The target is a WSC-domain-containing protein from Lentinus tigrinus.

Target sequence: MRFTPLTLIALALPVYVYSFDPPTLPFGWTTWYACVVDNPSRVIVDDVITQSSNNTPAACIEHCDAQLYLWAGVEYSNECHCGIGLQPLGPPPQAPVSECDLPCSGDPNLACGGSWRIQIYLCTGLPRCGA

Starting minibinder sequence: QKKKEKKKKRRLKRIFKYAEYQYKKNKKFMAWYNQQKGKQFQNEQQQMQMQKWLQELEVYQKLKEKYEKILQ

Computed backbone of the complex, before any changes:
Amino acid sequence: MRFTPLTLIALALPVYVYSFDPPTLPFGWTTWYACVVDNPSRVIVDDVITQSSNNTPAACIEHCDAQLYLWAGVEYSNECHCGIGLQPLGPPPQAPVSECDLPCSGDPNLACGGSWRIQIYLCTGLPRCGA
Amino acid sequence: QKKKEKKKKRRLKRIFKYAEYQYKKNKKFMAWYNQQKGKQFQNEQQQMQMQKWLQELEVYQKLKEKYEKILQ
């Protein structure tokens, strides 16, 4: 009777990064911060939050731009945030992009932030944006 | 519709008020930054964040130029 050597089964977990497509942004808008730690006081000043089952970065930006907001953010899959600035003074607390890992409610191939994690966009192409 | 135009004009006035506030805060930060920049400037993160901050200020300045005549 032969002793079988111990078979070490190495489960090779796939080494992959979250593979969301880059969003197509409306003209004049840029990704300003890829992933930011949000808080109950909100990073976006005068933050107007709309929940949408069709949320994407482009849809959210169009919604904000039509209301003359220069700042837009997507958070928690279905939240669109619009506002007039960022707080506190200086750069907001940034998080690894891997923490903005919830798919958009409007397109599962796109990332729309995470739990208390917001992707922030700015209208930099004035006067073409900022309707 | 006049109600939409009035709401839009009120929003622009609030944005300009915030832009003036932000400009004053950036001015204080720029004064501090200019005071430091002759010292040890090895912090690339600080330099990149300053450049980003200047670009944000430029956005508010361009907004003011775009809508200043409408608000007067």
């Amino acid at each position: 009777m032969r002793f079988t050597p111990l078979t070490l089964i190495a489960l090779a977990l796939p080494v992959y990064v979250y593979s969301f497509d880059p969003p197509t942004l409306p003209f004049g808008w840029t990704t300003w911060y890829a992933c930011v730690v949000d808080n109950p006081s909100r990073v976006i000043v005068d933050d107007v939050i709309t929940q949408s089952s069709n949320n994407t970065p482009a849809a959210c930006i169009e919604h904000c731009d039509a209301q003359l907001y220069l700042w837009a953010g997507v958070e928690y899959s279905n939240e669109c945030h619009c506002g007039i600035g960022l707080q506190p003074l200086g750069p907001p607390p940034q998080a690894p992009v891997s923490e903005c890992d919830l798919p958009c409610s409007g397109d599962p191939n796109l990332a729309c932030g995470g739990s208390w994690r917001i992707q922030i966009y700015l209208c930099t192409g004035l006067p073409r944006c900022g309707a | 519709q006049k109600k939409k135009e009035k709401k839009k004009k009120r929003r622009l006035k609030r944005i300009f008020k915030y832009a003036e506030y932000q400009y004053k805060k950036n001015k204080k930060f720029m004064a501090w930054y200019n005071q430091q920049k002759g010292k040890q400037f090895q912090n690339e993160q600080q330099q990149m964040q300053m450049q980003k901050w200047l670009q944000e200020l430029e956005v508010y300045q361009k907004l003011k130029e775009k809508y200043e005549k409408i608000l007067q």

All structures and outcomes described here are computed predictions that no experiment has verified.

The first mutant combines the binder swaps Phe29→Trp, Gln55→Ile and Leu63→Tyr, and predicted binding improves greatly. On the second helix, Tyr63 keeps leucine's contact with target Leu70 and adds a hydrogen bond, which leucine's side chain cannot make, to the backbone of target Leu68. Ile55 lies against target Trp32, as glutamine did, but is more hydrophobic. Trp29 has no lasting contact. The gain cannot be apportioned, and all three swaps enter the baseline, the best design so far.

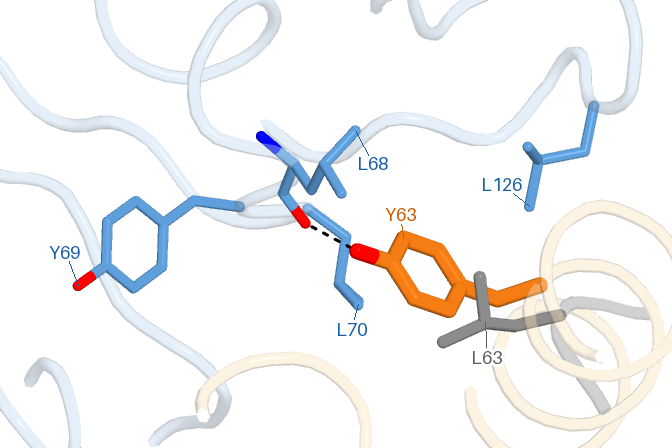
Leu63→Tyr, with the old side chain gray, the new one orange, and target Leu68, Tyr69, Leu70 and Leu126 blue. Only one of the repeated predictions is pictured each time, with dashes for its possible hydrogen bonds; a bond that most other predictions lack is treated as absent in the text.

Relative to the baseline, Tyr18→Phe and Lys25→Asn, both on the first helix, make the modelled interaction stronger. Removing the hydroxyl at position 18 costs a hydrogen bond to the target's Leu86 backbone, but the ring stays against target Val45, Ile84 and Gly85 and now reaches Leu89. This largely nonpolar patch may suit phenylalanine better. Asn25 touches target Leu89, as lysine did. Both swaps are carried forward.

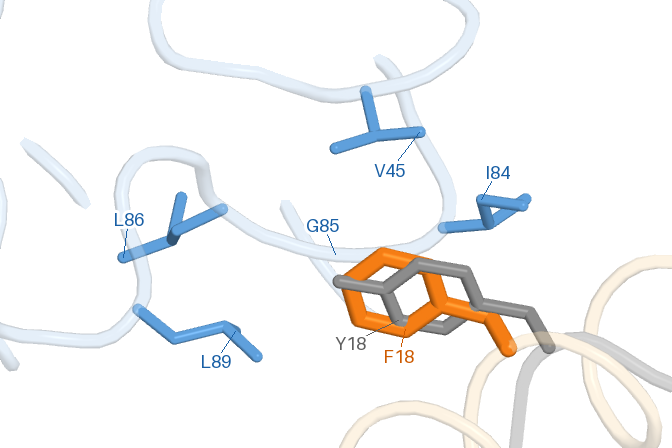
Tyr18→Phe beside target Val45, Ile84, Gly85, Leu86 and Leu89.

Leu12→Lys, Arg14→His and Lys66→Met together make a far poorer predicted binder. In the baseline, Leu12 rests on target Leu68, Arg14 forms a salt bridge with target Asp46, and Lys66 hydrogen-bonds to the target backbone at Pro127, Cys129 and Gly130. None of the replacements preserves the original chemistry, but the mutant has no reliable placement from which to read new contacts. The baseline stays.

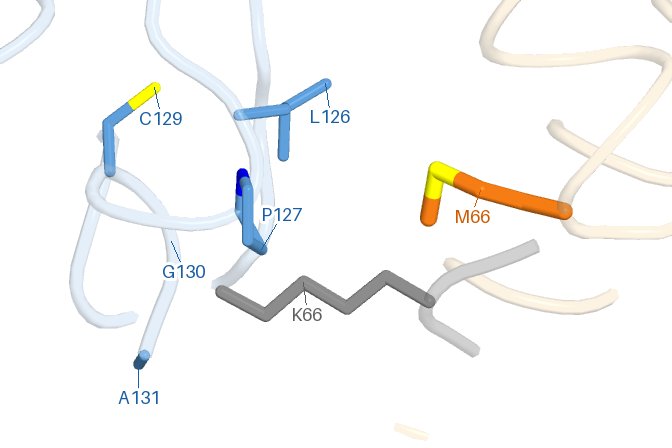
Lys66→Met, overlaid on the baseline pose, near target Pro127, Cys129 and Gly130.

The expected consequence of Lys4→Leu, Gly38→Asp and Gln42→Ile is strengthened binding. Positions 4 and 38 lie in the first helix and 42 in the connecting loop. None steadily touches the target before or after, so contacts do not explain the gain. All three join the baseline.

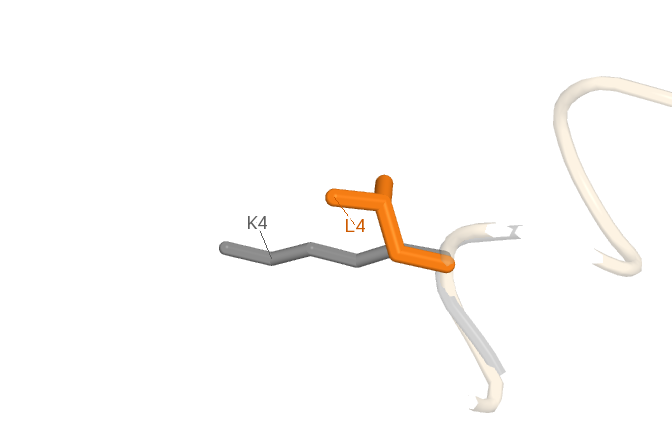
Lys4→Leu, with no target residue close enough to draw.

With Gln49→Val, Tyr63→Arg and Lys66→Leu, predicted binding worsens sharply. Val49 loses glutamine's hydrogen bond to target Tyr33 and only grazes Pro91. Arg63 still touches target Leu70, but trades the backbone bond at Leu68 for one at Gly125. Leu66, lacking an amino group, gives up lysine's backbone bonds. Losing these polar anchors probably contributes, and the mutant is discarded.

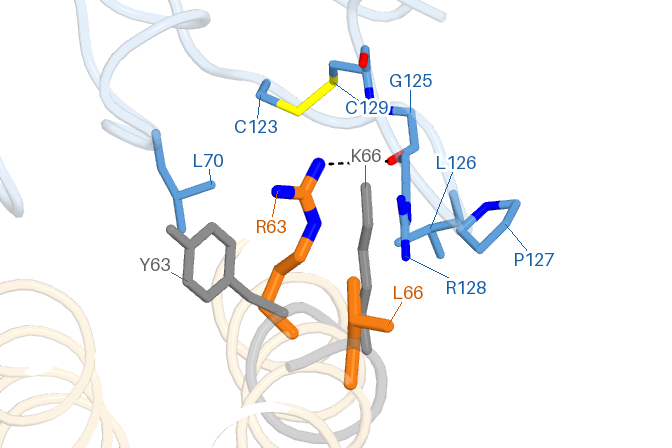
Tyr63→Arg and Lys66→Leu near target Leu70, Gly125, Pro127 and Arg128.

Tyr21→Asn, Glu65→Ala and Tyr67→His leave the modelled interaction neither clearly stronger nor weaker. Asn21 loses tyrosine's contact with target Leu89, and position 65 makes no steady contact either way. His67 leaves target Leu68 and bonds to the backbone of Gly130 instead of Ala131, suggesting that the target's tail accepts different polar rings. The baseline is retained.

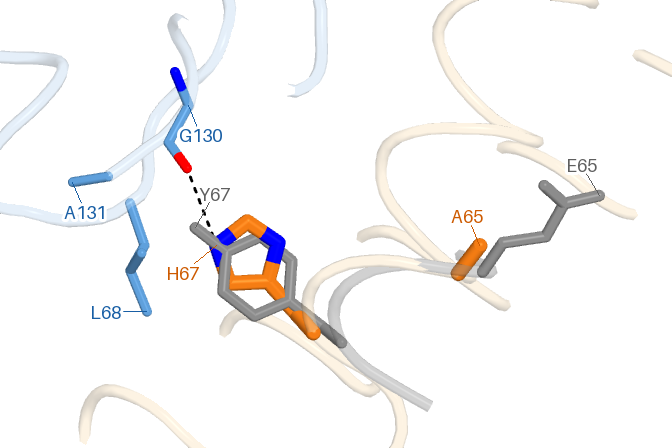
Tyr67→His and Glu65→Ala, shown with target Leu68, Gly130 and Ala131.

Leu12→Tyr and Tyr60→Gln yield a poorer predicted binder. Tyr12 loses leucine's contact with target Leu68. Gln60 preserves the hydrogen bonds to target Trp71 and the Ile84 backbone, but not the ring's packing against Leu70. Lost nonpolar contact at either position may be responsible, and neither swap is kept.

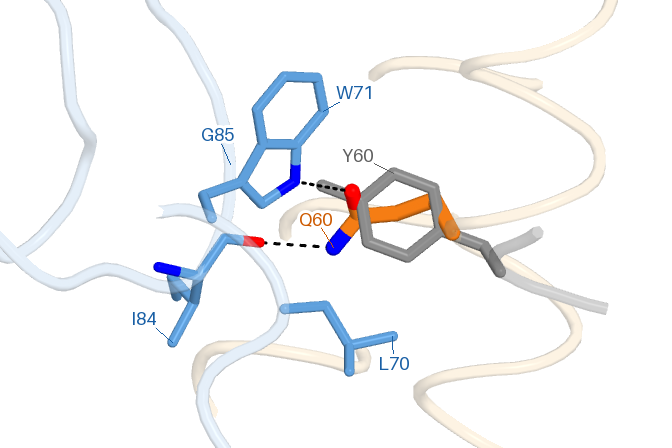
Tyr60→Gln beside target Leu70, Trp71, Ile84 and Gly85.

The computed consequence of Val59→Met, Lys66→Tyr and Tyr67→Ile is greatly weakened binding. Met59 keeps valine's contact with target Thr124 but exchanges Leu122 for Leu126. Tyr66 merely brushes the target, and Ile67 loses steady contact. The end of the second helix thus gives up its hydrogen bonds to the target's tail, a plausible cause. The baseline stands.

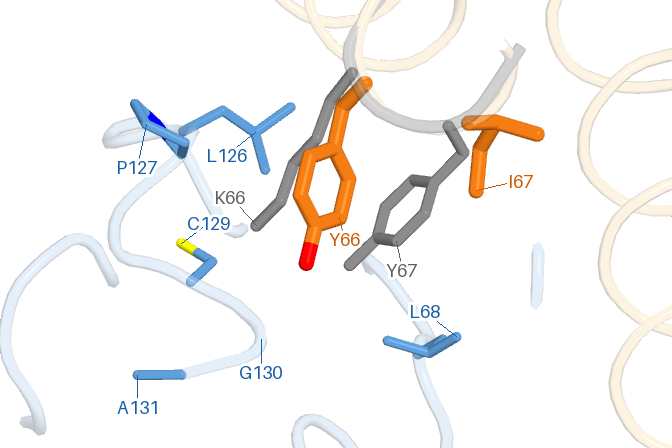
Lys66→Tyr and Tyr67→Ile near target Leu68, Pro127, Gly130 and Ala131.

For Lys8→Tyr, Arg11→Pro and Glu56→Asp, predicted binding worsens greatly. In the baseline, Lys8 touches target Leu68, Arg11 hydrogen-bonds to target Tyr69 and the Gln67 backbone, and Glu56 lies against target Trp32 and Trp71. Proline may distort the first helix, and aspartate has less reach than glutamate, but no dependable pose emerges to check either idea. The mutant is set aside.

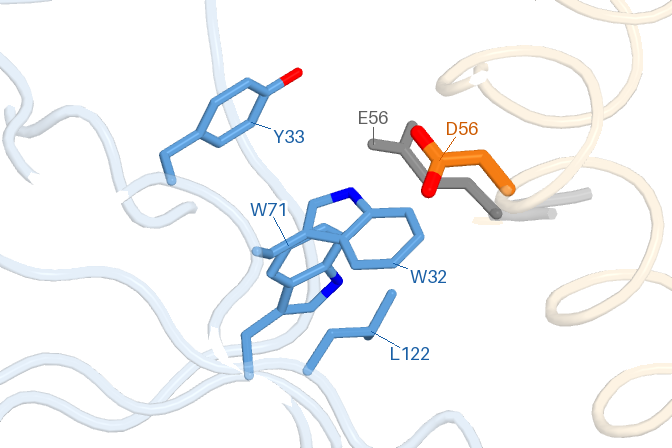
Glu56→Asp, overlaid on the baseline pose, near target Trp32, Tyr33 and Trp71.

Arg11→Pro, Arg14→His and Trp53→Phe make the modelled interaction much weaker. Pro11 loses arginine's contacts. His14 still touches target Ile84 but, being shorter and mostly uncharged, forms no salt bridge with Asp46. Phe53 lacks the indole NH and loses both tryptophan's bond to the target's Leu89 backbone and its contact with Gly90. Any of these could matter, and no swap is adopted.

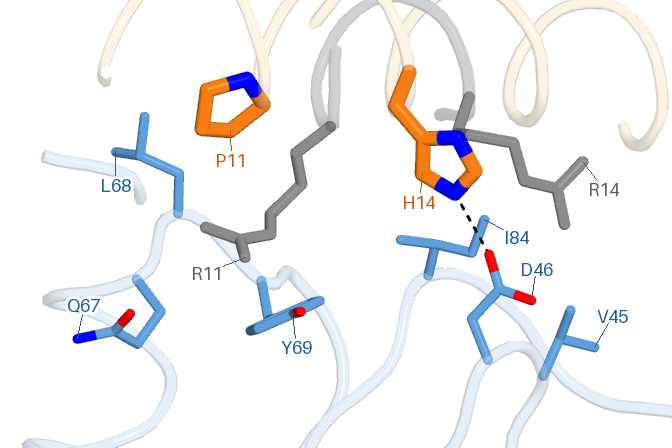
Arg14→His and Arg11→Pro near target Asp46, Gln67, Tyr69 and Ile84.

Leu12→Lys and Arg14→His, now with Lys66 intact, give a far poorer predicted binder. The pose shifts: Lys12 leaves target Leu68, His14 moves to target Gln67, Leu68 and Tyr69, and binder Lys17 takes over the salt bridge with target Asp46. The pair is therefore damaging even without Lys66→Met, perhaps because the original residues hold the first helix in register. The baseline remains.

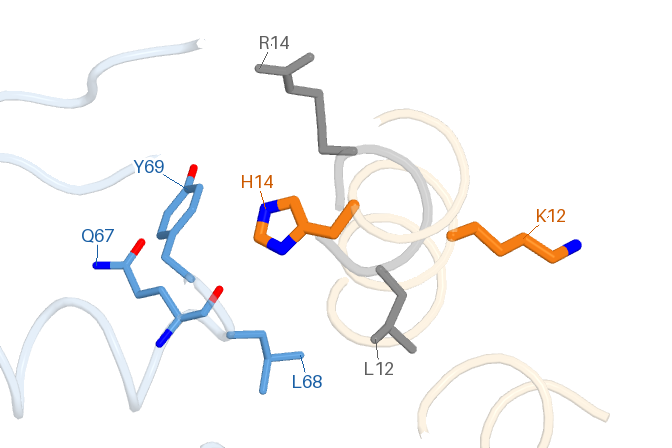
Arg14→His and Leu12→Lys, with the old binder overlaid on the new pose, near target Gln67, Leu68 and Tyr69.

The expected consequence of Tyr21→Asn, Trp53→Tyr and Lys66→Leu is severely weakened binding. Asn21 and Tyr53 both lose touch with the target loop around Leu89, while Leu66 drops lysine's backbone bonds and only skims target Leu126. Since Tyr21→Asn appeared earlier in a neutral mutant, the other swaps are likelier causes. None is kept.

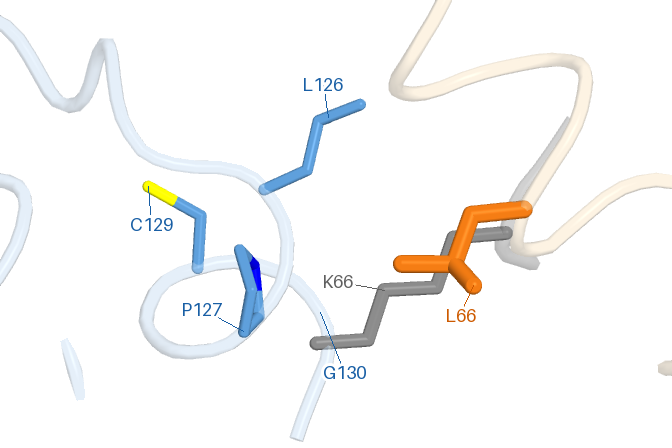
Lys66→Leu beside target Leu126, Pro127, Cys129 and Gly130.

With Phe16→Ile and Gln35→Ala in the first helix, predicted binding worsens. Neither position has a steady target contact before or after. Elsewhere, binder Phe18 loses target Leu89 and binder Lys66 loses its bond to target Pro127, hinting at an indirect effect that the contacts cannot explain. The baseline is unchanged.

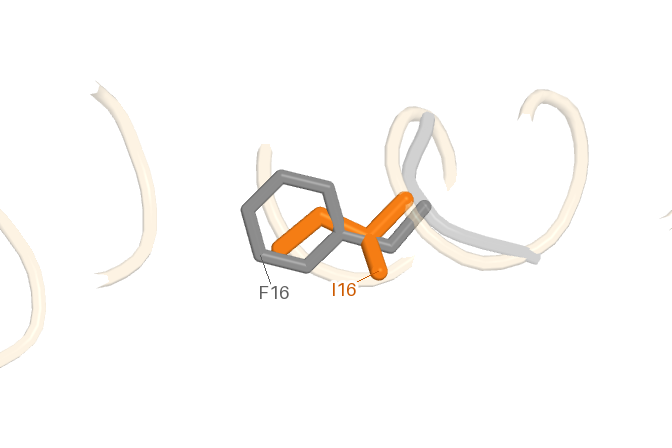
Phe16→Ile, with no target residue within drawing range.

Arg11→Pro, Arg14→Asp and Phe18→Ile make the modelled interaction far weaker. The pose shifts, and positions 11 and 14 lose their contacts. Asp14 may be repelled by target Asp46, arginine's former partner. The smaller Ile18 retains only target Ile84 from the patch that phenylalanine covered. The mutant is dropped.

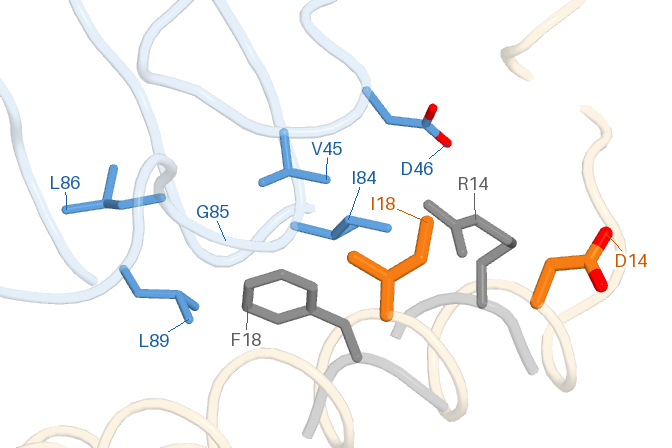
Phe18→Ile and Arg14→Asp near target Val45, Asp46, Ile84 and Leu89.

Asn43→Ser in the loop, with Met48→Glu and Leu54→Gln in the second helix, makes a poorer predicted binder. None of these positions steadily touches the target in either design, yet binder Phe18 and Trp53 lose their hold on target Leu89. Polar replacements for methionine and leucine might loosen the binder's own packing. The baseline is kept.

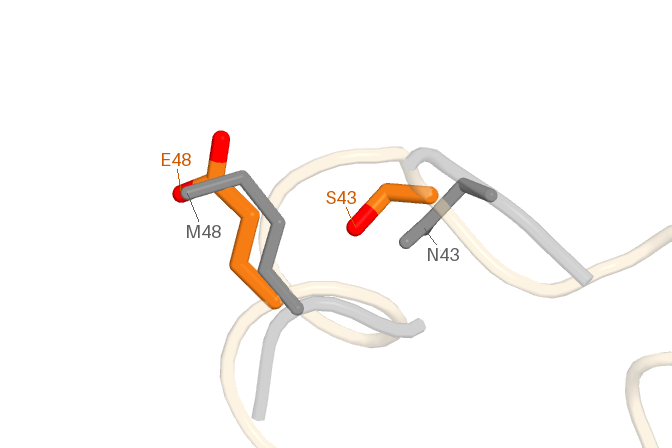
Asn43→Ser and Met48→Glu, with no target residue near enough to show.

The computed consequence of Arg11→Lys, Tyr21→His and Glu56→Leu is roughly preserved binding. Lys11 keeps the bond to the target's Gln67 backbone and still lies against Tyr69, though without hydrogen-bonding to it. His21 touches target Leu89, as tyrosine did. Leu56 loses glutamate's bond to target Trp32 but still packs against Trp32 and Trp71, suggesting that covering these rings matters more than charge. The swaps are not carried forward.

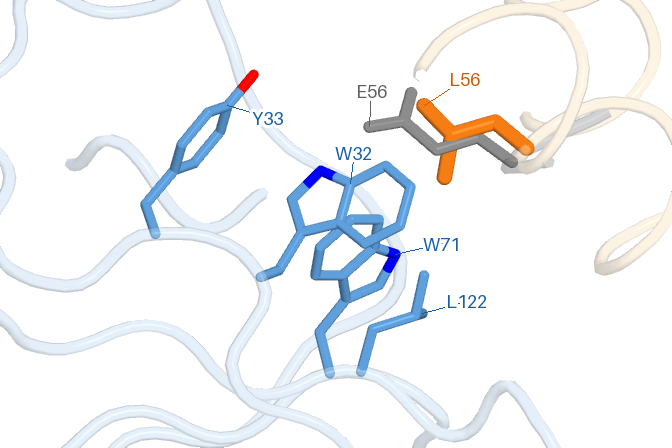
Glu56→Leu beside target Trp32, Tyr33, Trp71 and Leu122.

With Ile15→Leu, Gln49→Leu and Val59→Leu, predicted binding worsens greatly. Leu15 retains target Leu70 and Ile84, and Leu59 retains target Leu122 and Thr124. Leu49 touches target Tyr33, Pro91 and Gln94 but loses glutamine's hydrogen bond to Tyr33. Binder Phe18, Gln22 and Trp53 also lose target Leu89. Altered side-chain shapes may unsettle the fit, though the contacts do not identify the swap responsible. The baseline stays.

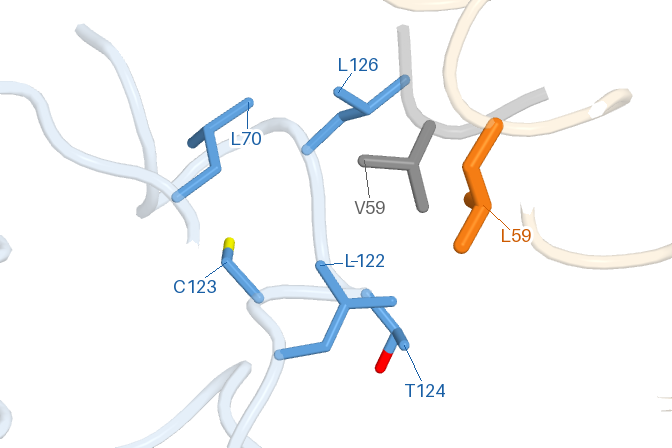
Val59→Leu near target Leu70, Leu122, Thr124 and Leu126.

The best design overall carries Lys4→Leu, Tyr18→Phe, Lys25→Asn, Phe29→Trp, Gly38→Asp, Gln42→Ile, Gln55→Ile and Leu63→Tyr. It is predicted to bind far better than the starting design, with a confidently modelled interface.

Final sequence: QKKLEKKKKRRLKRIFKFAEYQYKNNKKWMAWYNQQKDKQFINEQQQMQMQKWLIELEVYQKYKEKYEKILQ

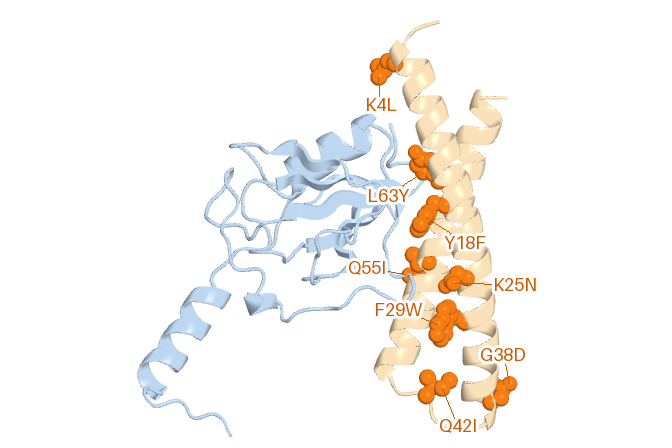
The final complex, with the target pale blue, the binder pale orange and side chains that differ from the start as orange spheres.

Because the swaps came in groups, preferences at single positions are inferences. On the binder's first helix, the predictions favor a long basic residue at 11 for target Gln67 and Tyr69, arginine at 14 for target Asp46, and nonpolar Leu12, Ile15 and Phe18 for the target surface formed by Val45, Leu68, Leu70, Ile84 and Leu89.

On the second helix, they favor Gln49 for bonding to target Tyr33, Trp53 for the target's Leu89 loop, Ile55 and either glutamate or leucine at 56 against target Trp32, and compact Val59 against target Leu122. Tyrosines at 60 and 63 combine packing on target Leu70 with hydrogen bonding, while Lys66 and a polar ring at 67 engage the backbone of the target's tail.

The predictions disfavor proline at 11, histidine or aspartate at 14, smaller rings at 53, and nonpolar or aromatic replacements for Gln49 and Lys66. Positions away from the interface also call for care, since swaps there move predicted binding in both directions.